# Mutating an antibody Fv against a LexA repressor DNA-binding domain-containing protein

The target, a LexA repressor DNA-binding domain-containing protein from Cyanophyceae: MIIEFLKGDAPNFESCTRCQAETYEVVRGMLQERKRVKTSEILARLNLKSTAPYYSRLTHLQEKGYLRWGKAPTQATA

The starting Fv, numbered sequentially along each chain: VH: QVQLVQSGAEVKKPGASVKVSCKASGYNITDYNMHWVRQAPGQGLEWIGEFDADDGKANYNEKFKSKATMTVDTSTNTAYMELSSLRSEDTAVYYCASADDWVGPFAFDYWGQGTLVTVSS VL: DIQMTQSPSSLSASVGDRVTITCSASSSVALLYWYQQKPGKAPKLLIYDTSKLESGVPSRFSGSGSGTDYTFTISSLQPEDIATYYCQQNDVDSVTFGQGTKVEIK

Predicted structure:
Amino acid sequence: MIIEFLKGDAPNFESCTRCQAETYEVVRGMLQERKRVKTSEILARLNLKSTAPYYSRLTHLQEKGYLRWGKAPTQATA
Amino acid sequence: QVQLVQSGAEVKKPGASVKVSCKASGYNITDYNMHWVRQAPGQGLEWIGEFDADDGKANYNEKFKSKATMTVDTSTNTAYMELSSLRSEDTAVYYCASADDWVGPFAFDYWGQGTLVTVSS
Amino acid sequence: DIQMTQSPSSLSASVGDRVTITCSASSSVALLYWYQQKPGKAPKLLIYDTSKLESGVPSRFSGSGSGTDYTFTISSLQPEDIATYYCQQNDVDSVTFGQGTKVEIK
């Protein structure tokens, strides 16, 4: 999974919920520190018990133009 | 090039155990979670669980929680799945599959060739 | 767990026909994946992130959808497309596959 952040430093979150804004900043900050971050680490940092609210926030952030997320193409061998 | 090579077919009696191996090459097994998927003859795909070789944690499908035990040997870059208390319903092809489940949802990019486990009374 | 229901369970079509397979989720999912499985082989990823073609996959394959309703299309069926096709999602720490759609040439 790759996340492309489309806003610069200190974005305006006026159109976002508090949870959406928090999710953007937490995930962006973690990926600035490490090339790879586990989903479980993100959930723990956001105090979430499941992936559903996390994925929902990413979807809304993408719809609002804050990020684009998706899997990079790979060469399948099986 | 990434490759997953599984151990050979097994024939077991009910009540026995079996351990299937999945040797990864072309990447370090700590970089991607290893998943296990089974397919009974003529049936669809069924997810068994995943193992994170970096932190040693497994996440099992509830259906398989008491049936399967997943482990990894990082020194040989090999994942294992042990199935216990085998029954005829456990007859299936068992696949290992590698997935990049970092930051979000994932697909299975690489699959082993499958291991047929036959349980006959 | 999210249930994934594929329709139809099987179909038979002629070479050159447009083939459409649907995948319906019991609740909203973010992204969907499509696999092709030929007899005796492991599944092969065709479509990732709902609508993107995996490398080396012919352009006759496509995917679309959002929320609970997803569609996989073969624009012009070829003899080598005889296979079983599966949708897949992962949400709430679980992975579920559709039950599969067997595609045959009539």

All structures and binding outcomes here are computed predictions, not measurements.

## Heavy-chain Tyr32→Glu; light-chain Glu54→Ala and Val92→Ser

What happens when an aromatic ring, an acid and a valine are replaced together? Predicted binding is weaker than for the parent, the best design so far. In the parent, Tyr32 rests against target Arg36, Glu54 forms a salt bridge with target Lys71 and a hydrogen bond with Thr74, and Val92 grazes target residues 50–52. The mutant has no reliable pose, so lost packing and lost charge pairing are both plausible causes.

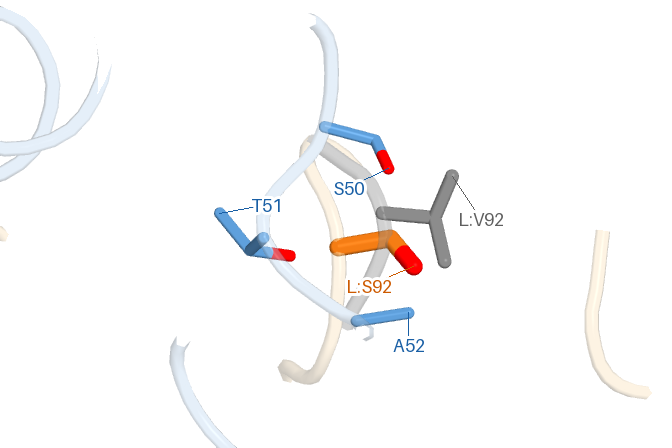
Light-chain Val92→Ser, overlaid on the parent's pose near target Ser50, Thr51 and Ala52, with the old side chain gray, the new one orange and the target blue. The close-ups each come from a single predicted structure, whose polar contacts are dashed; the text goes by what most predictions agree on, which may be fewer bonds.

## Heavy-chain Asp52→His and Asp100→Arg; light-chain Leu31→Tyr

Can two aspartates give way to histidine and arginine while a leucine becomes aromatic? The combination is predicted to be harmful, and its placement is uncertain. Asp52 pairs with target Lys38 and Asp100 with target Arg36, while light-chain Leu31 only brushes target Met1 and Trp69. Neither salt bridge can survive, and an arginine facing Arg36 may add repulsion.

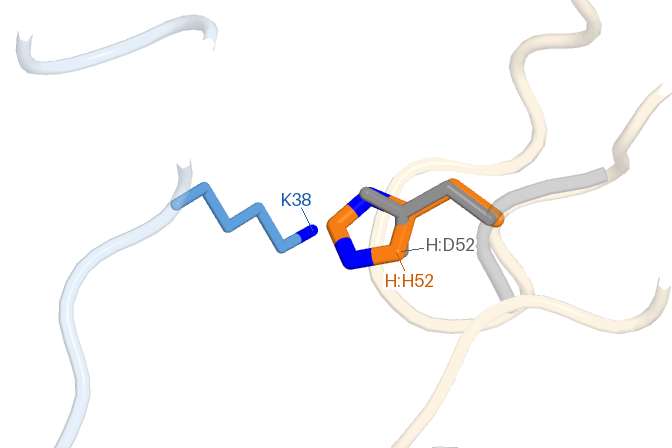
Heavy-chain Asp52→His, overlaid on the parent's pose beside target Lys38.

## Heavy-chain Asp101→Gln, Trp102→Tyr and Phe106→Ser

How does CDR-H3 respond to losing a charge and shrinking two aromatic residues? This mutant ranks higher and becomes the parent. Like the aspartate, Gln101 hydrogen-bonds to target Thr39 through its backbone, and it also leans on target Lys38. Tyr102 covers target Arg36, Val37 and Lys38 as tryptophan did, so the smaller ring appears sufficient. Neither residue at 106 makes lasting contact, but heavy-chain Asp100 gains a hydrogen bond to the backbone of target Met1. No single mutation can take the credit.

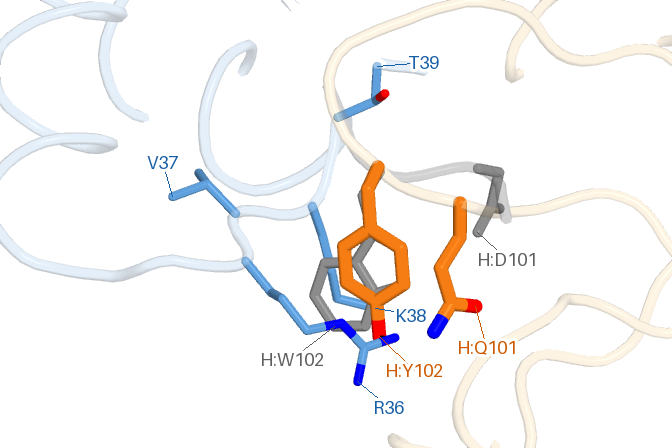
Heavy-chain Trp102→Tyr and Asp101→Gln with target Arg36, Val37, Lys38 and Thr39.

## Heavy-chain Asp54→Glu, Gln101→Asp and Val103→Gly

What if one acid lengthens, another returns and a valine loses its side chain? Predicted binding is much weaker, with no dependable pose. Asp54 forms a salt bridge with target Lys38, and Gln101 lies along Lys38 and Thr39. Val103 nestles among target Met1, Ile3, Leu31, Val37 and Ile42, while its backbone bonds to Val37, Thr39 and Tyr54. Glycine would leave that hydrophobic pocket empty, a likely cost, though it is not tested alone.

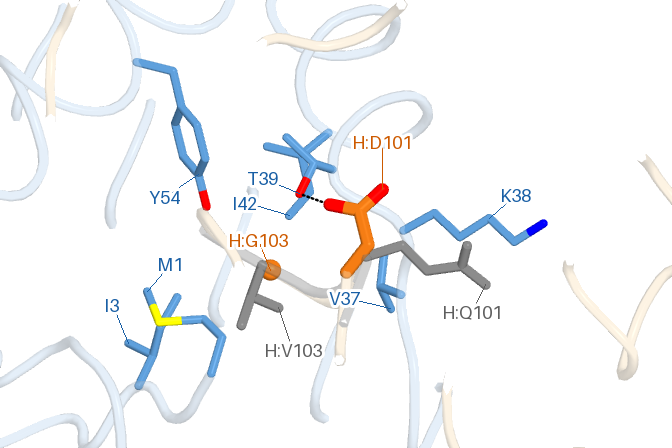
Heavy-chain Val103→Gly and Gln101→Asp with target Met1, Ile3, Val37, Lys38, Thr39, Ile42 and Tyr54.

## Heavy-chain Asp52→Glu, Pro105→Met and Asp109→Gly

Does a more flexible CDR-H3, with a longer acid in CDR-H2, suit the target? These mutations are expected to reduce affinity sharply, and the complex cannot be modelled with confidence. Asp52 and Asp109 pair with target Lys38 and Lys71, respectively, and Pro105 sits against target Met1, Tyr55 and Trp69. Removing the proline may loosen the loop just as one salt bridge disappears and the other must adjust.

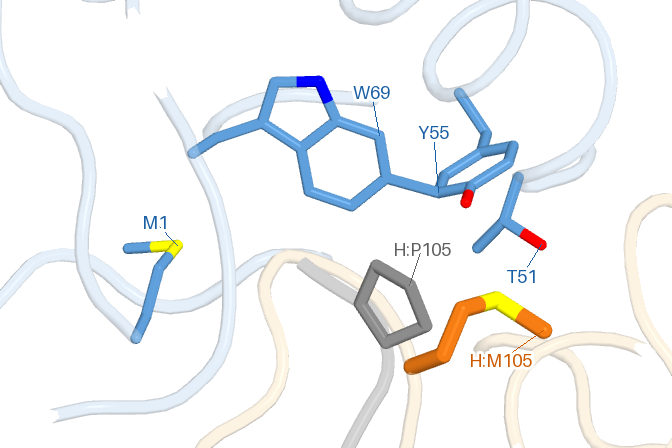
Heavy-chain Pro105→Met with target Met1, Thr51, Tyr55 and Trp69.

## Light-chain Asp91→Asn

Does it matter if a CDR-L3 acid becomes an amide of similar size? The mutant ranks lower. Asp91 only skims target Thr51 and Tyr55, whereas Asn91 settles against Thr51. However, light-chain Val92 loses its backbone hydrogen bond to Thr51, and heavy-chain Val103 loses touch with target Met1 and Leu31. A local gain apparently comes at the expense of the wider fit.

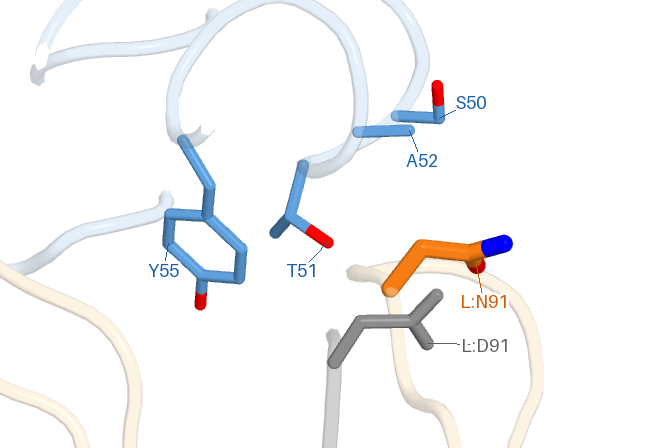
Light-chain Asp91→Asn with target Ser50, Thr51, Ala52 and Tyr55.

## Heavy-chain Asp54→Ser; light-chain Asp49→Pro and Asp93→Gly

What follows from removing an aspartate from each of three loops? The set is predicted to be very harmful, leaving no trustworthy pose. Asp54 pairs with target Lys38, Asp49 touches target Gly70 and hydrogen-bonds to the Lys71 backbone, and Asp93 lies loosely near target Lys49 and Ser50. Serine cannot form the salt bridge, and proline lacks a polar side chain and may distort CDR-L2.

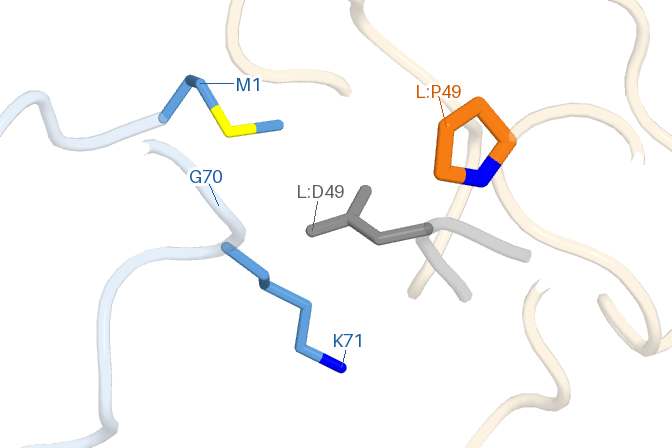
Light-chain Asp49→Pro with target Met1, Gly70 and Lys71.

## Heavy-chain Tyr102→Gly; light-chain Asp91→Asn and Asp93→Tyr

Can CDR-H3 give up a tyrosine while CDR-L3 trades two acids for an amide and a ring? This mutant ranks far lower, and its position on the target is unresolved. Both aspartates make only glancing contact, although Asp91→Asn is already unfavorable alone. Tyr102 spans target Arg36, Val37 and Lys38. Tryptophan and tyrosine can both cover that stretch, so stripping the ring probably adds to the loss.

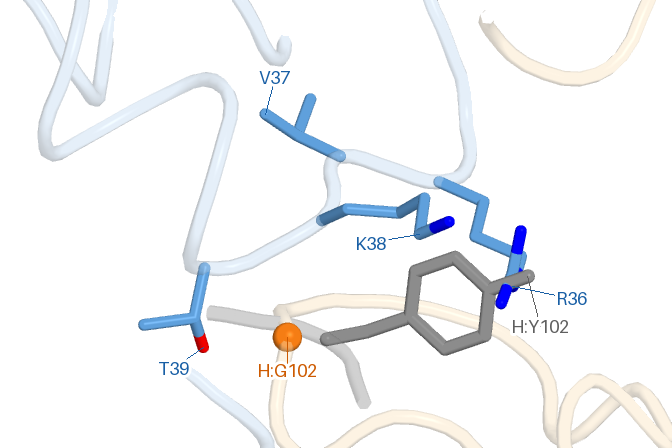
Heavy-chain Tyr102→Gly with target Arg36, Val37, Lys38 and Thr39.

## Heavy-chain Gly104→Met

What does a long side chain do in place of a CDR-H3 glycine? Predicted binding is much stronger, and this mutant becomes the parent. Glycine offers only a backbone hydrogen bond to target Thr39. Methionine keeps it and reaches target Met1, Thr51, Tyr54, Tyr55 and Trp69, suggesting that its flexible, nonpolar side chain fills a largely aromatic hollow.

The pose shifts as well. Heavy-chain Pro105 leaves target Met1 for Thr39 and Thr51, and light-chain Ala30 meets Thr51. Heavy-chain Gln101 and Val103 give up their packing on target Lys38 and Leu31, respectively.

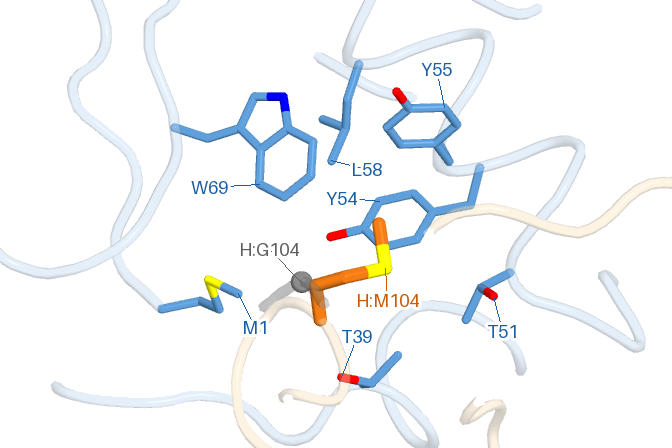
Heavy-chain Gly104→Met with target Met1, Thr39, Thr51, Tyr54, Tyr55, Leu58 and Trp69.

## Light-chain Leu31→Gln, Tyr48→Gly and Asp93→Gly

How does the light chain fare with a more polar CDR-L1 and two new glycines? The change is expected to enhance affinity, and all three mutations pass into the parent. Gln31 lies against target Tyr55 and Trp69, as leucine did. Framework Tyr48 takes its contact with target Lys71 with it, and position 93 has no lasting contact before or after. Light-chain Asp49 now touches and hydrogen-bonds to target Tyr55, perhaps because removing the neighboring ring lets it move, though the mutations are not separated.

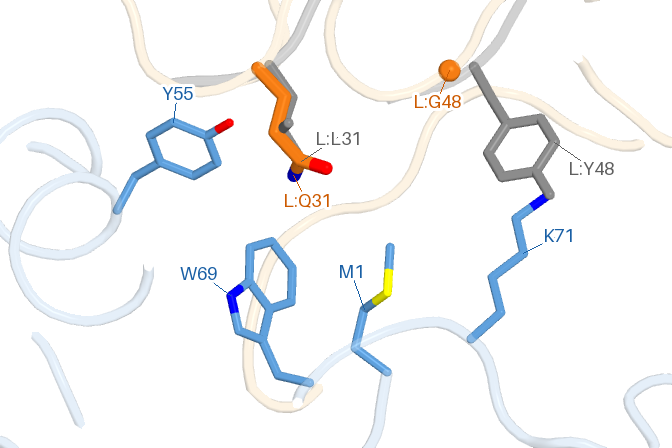
Light-chain Leu31→Gln and Tyr48→Gly with target Met1, Tyr55, Trp69 and Lys71.

## Heavy-chain Gly26→Glu and Asp109→Arg; light-chain Asp49→Ile

What if one acid is added while two others become basic and hydrophobic? The mutant ranks far lower and finds no convincing pose. Gly26 has no steady contact with the target. Arginine at 109 would replace a salt bridge to target Lys71 with like charges, and isoleucine cannot reproduce the hydrogen bond from Asp49 to target Tyr55. Either could contribute.

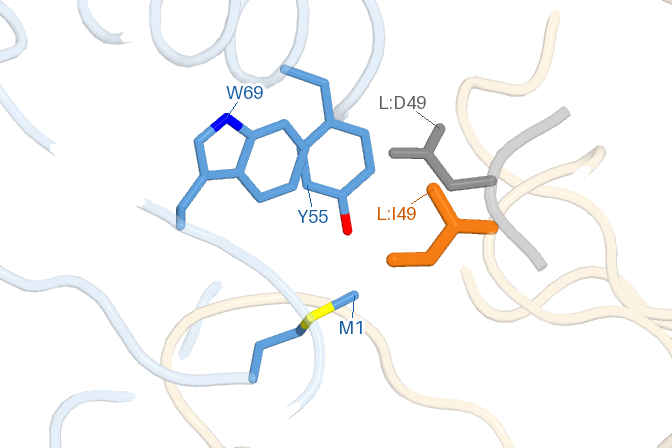
Light-chain Asp49→Ile with target Met1, Tyr55 and Trp69.

## Heavy-chain Asp52→Glu and Met104→Lys; light-chain Ala30→Gly

Can lysine stand in for methionine, alongside a longer acid and a trimmed CDR-L1? Predicted binding is far weaker, and no firm pose emerges. Lysine has roughly the reach of Met104 but would carry a charge among target Met1, Tyr54, Tyr55 and Trp69, where burying it is probably costly. Glycine also removes the methyl that Ala30 sets against target Thr51 and Tyr55, and glutamate may upset the pairing of Asp52 with target Lys38.

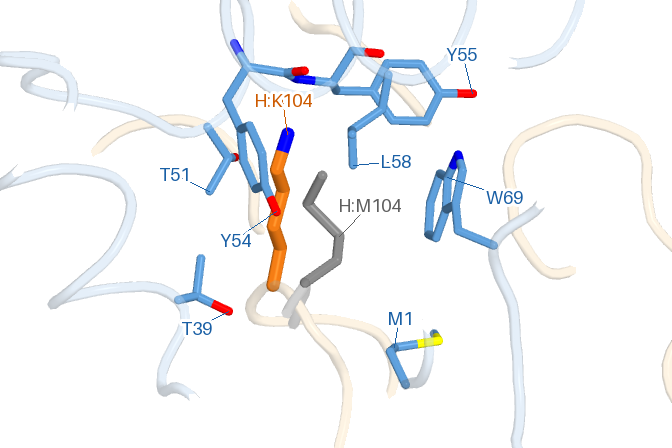
Heavy-chain Met104→Lys, overlaid on the parent's pose among target Met1, Thr39, Thr51, Tyr54, Tyr55, Leu58 and Trp69.

## Heavy-chain Asp54→Glu, Gly56→Ser and Gln101→Asp

How do three modest substitutions near the target's basic loop add up? Together they are predicted to be harmful. Glu54 pairs with target Arg36, abandoning the Lys38 that aspartate engages. Position 56 still makes no steady contact, and Asp101 preserves the backbone bonds to target Thr39. Heavy-chain Thr30 and Val103 gain contacts with target Arg36 and Leu31, but Val103 loses its bond to Thr39 and light-chain Asp49 no longer packs against target Tyr55. The exchange seems unfavorable overall.

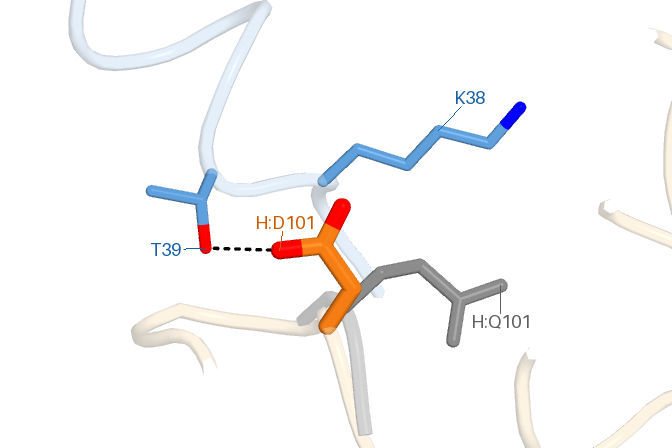
Heavy-chain Gln101→Asp with target Lys38 and Thr39.

## Heavy-chain Ser106→Asp; light-chain Ser28→Asp and Val29→Tyr

What do two acids and a ring achieve at lightly engaged positions? They are expected to reduce affinity. Ser106 only grazes target Met1, whereas Asp106 presses against it and forms a salt bridge with target Lys71. Position 28 stays in faint contact with target Ala52, and Tyr29 loses the valine's slight touch on it. These contacts do not explain the decline.

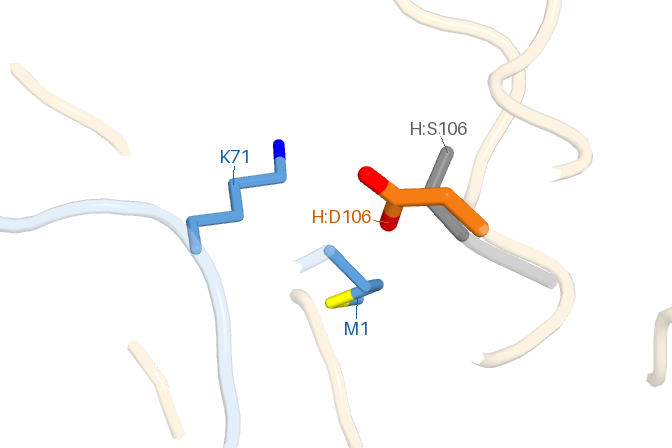
Heavy-chain Ser106→Asp with target Met1 and Lys71.

## Light-chain Val29→Ile

Does one extra carbon in CDR-L1 make a difference? It is predicted to be harmless, with about the same ranking, and the parent keeps valine. Both residues just brush target Ala52, so the added bulk apparently finds nothing to fill.

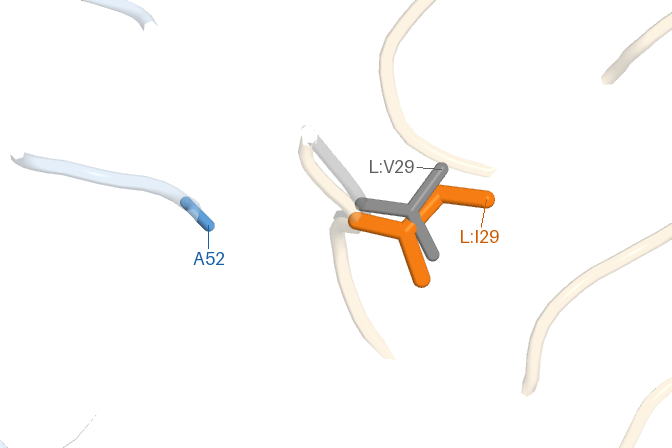
Light-chain Val29→Ile beside target Ala52.

## Heavy-chain Ser106→Glu

What about a longer acid at 106, on its own? Predicted binding is much weaker. Where serine hardly meets target Met1, glutamate lies against it and hydrogen-bonds to its backbone, but heavy-chain Met104 loses contact with target Thr51. An acid here may disturb the loop's seating or be costly to shield from water, and the latter would also fit the Asp106 mutant.

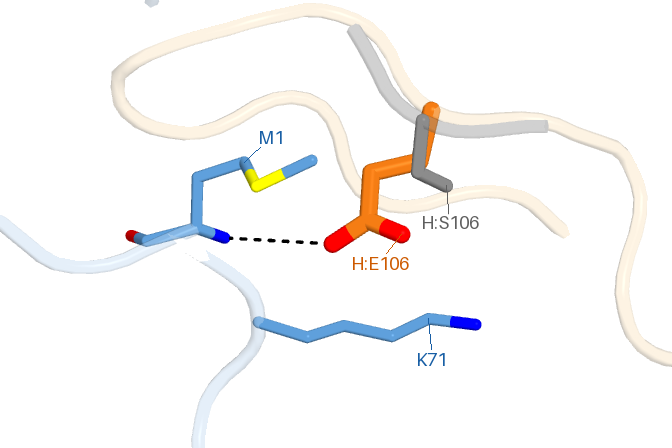
Heavy-chain Ser106→Glu with target Met1 and Lys71.

## Heavy-chain Gln101→Asp; light-chain Gln31→Leu and Lys52→Asn

What happens when two starting residues return and a CDR-L2 lysine is neutralized? The mutant ranks lower. Asp101 keeps the backbone bonds to target Thr39 and forms a salt bridge with target Lys38, which also gains a hydrogen bond from heavy-chain Asn33. Yet heavy-chain Asp54 and Asp55 lose their bridges to that lysine, suggesting that the acids compete for it. Light-chain Leu31 retains target Tyr55 but not Trp69, and light-chain position 52 has no lasting contact either way.

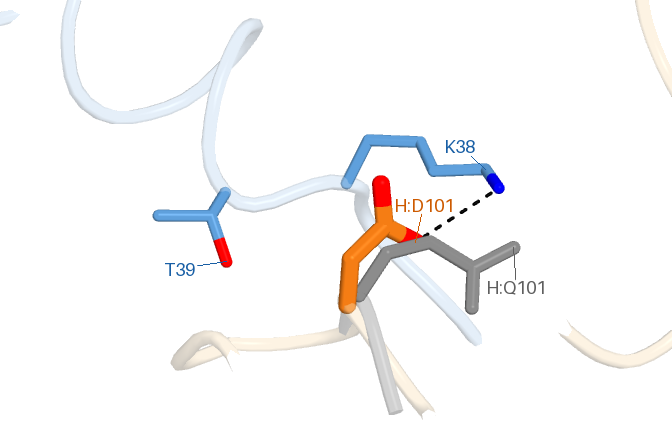
Heavy-chain Gln101→Asp with target Lys38 and Thr39.

## What the target wants from a binder

The best design carries heavy-chain Asp101→Gln, Trp102→Tyr, Gly104→Met and Phe106→Ser, with light-chain Leu31→Gln, Tyr48→Gly and Asp93→Gly. Its interface is modelled confidently, and its predicted binding is much stronger than at the start.

Its sequence: VH: QVQLVQSGAEVKKPGASVKVSCKASGYNITDYNMHWVRQAPGQGLEWIGEFDADDGKANYNEKFKSKATMTVDTSTNTAYMELSSLRSEDTAVYYCASADQYVMPSAFDYWGQGTLVTVSS VL: DIQMTQSPSSLSASVGDRVTITCSASSSVAQLYWYQQKPGKAPKLLIGDTSKLESGVPSRFSGSGSGTDYTFTISSLQPEDIATYYCQQNDVGSVTFGQGTKVEIK

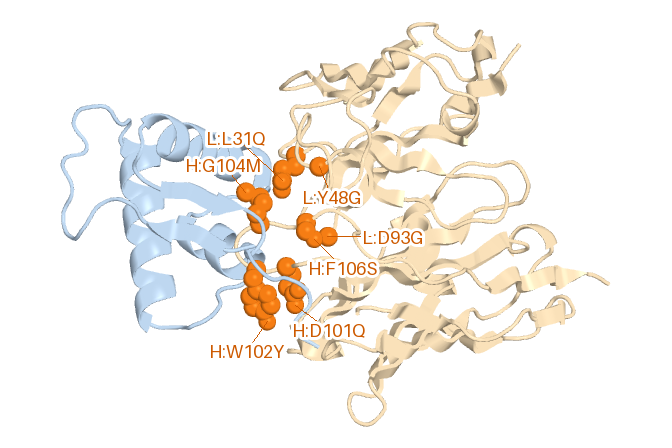
The final complex, with the target pale blue, the binder pale orange and side chains that differ from the start as orange spheres.

The predictions favor an interface built on heavy-chain CDR-H3: an aromatic ring at 102 over target residues 36–38, valine at 103 against target Met1 and Ile3, and proline at 105 against target Thr39 and Thr51, with backbone bonds to Val37 and Thr39 holding the loop. The clearest single gain is a long, uncharged side chain at 104, filling the hollow by target Tyr54, Tyr55 and Trp69.

Around this core, they favor acids facing the target's basic residues: heavy-chain Asp31 for Arg36, heavy-chain Asp52, Asp54 and Asp55 for Lys38, and heavy-chain Asp109 and light-chain Glu54 for Lys71. Light-chain Ala30, Gln31 and Asp49 surround target Tyr55, while light-chain Asp91 hydrogen-bonds to target Thr51.

Single mutations argue against glutamate at heavy-chain 106 and asparagine at light-chain 91. Combined mutations argue, less certainly, against glycine at heavy-chain 102 or 103, lysine at 104, aspartate at 101, and removing or reversing the paired acids. In these predictions, a new hydrogen bond or salt bridge is no guarantee of improvement, so judge each by what the rest of the interface gives up.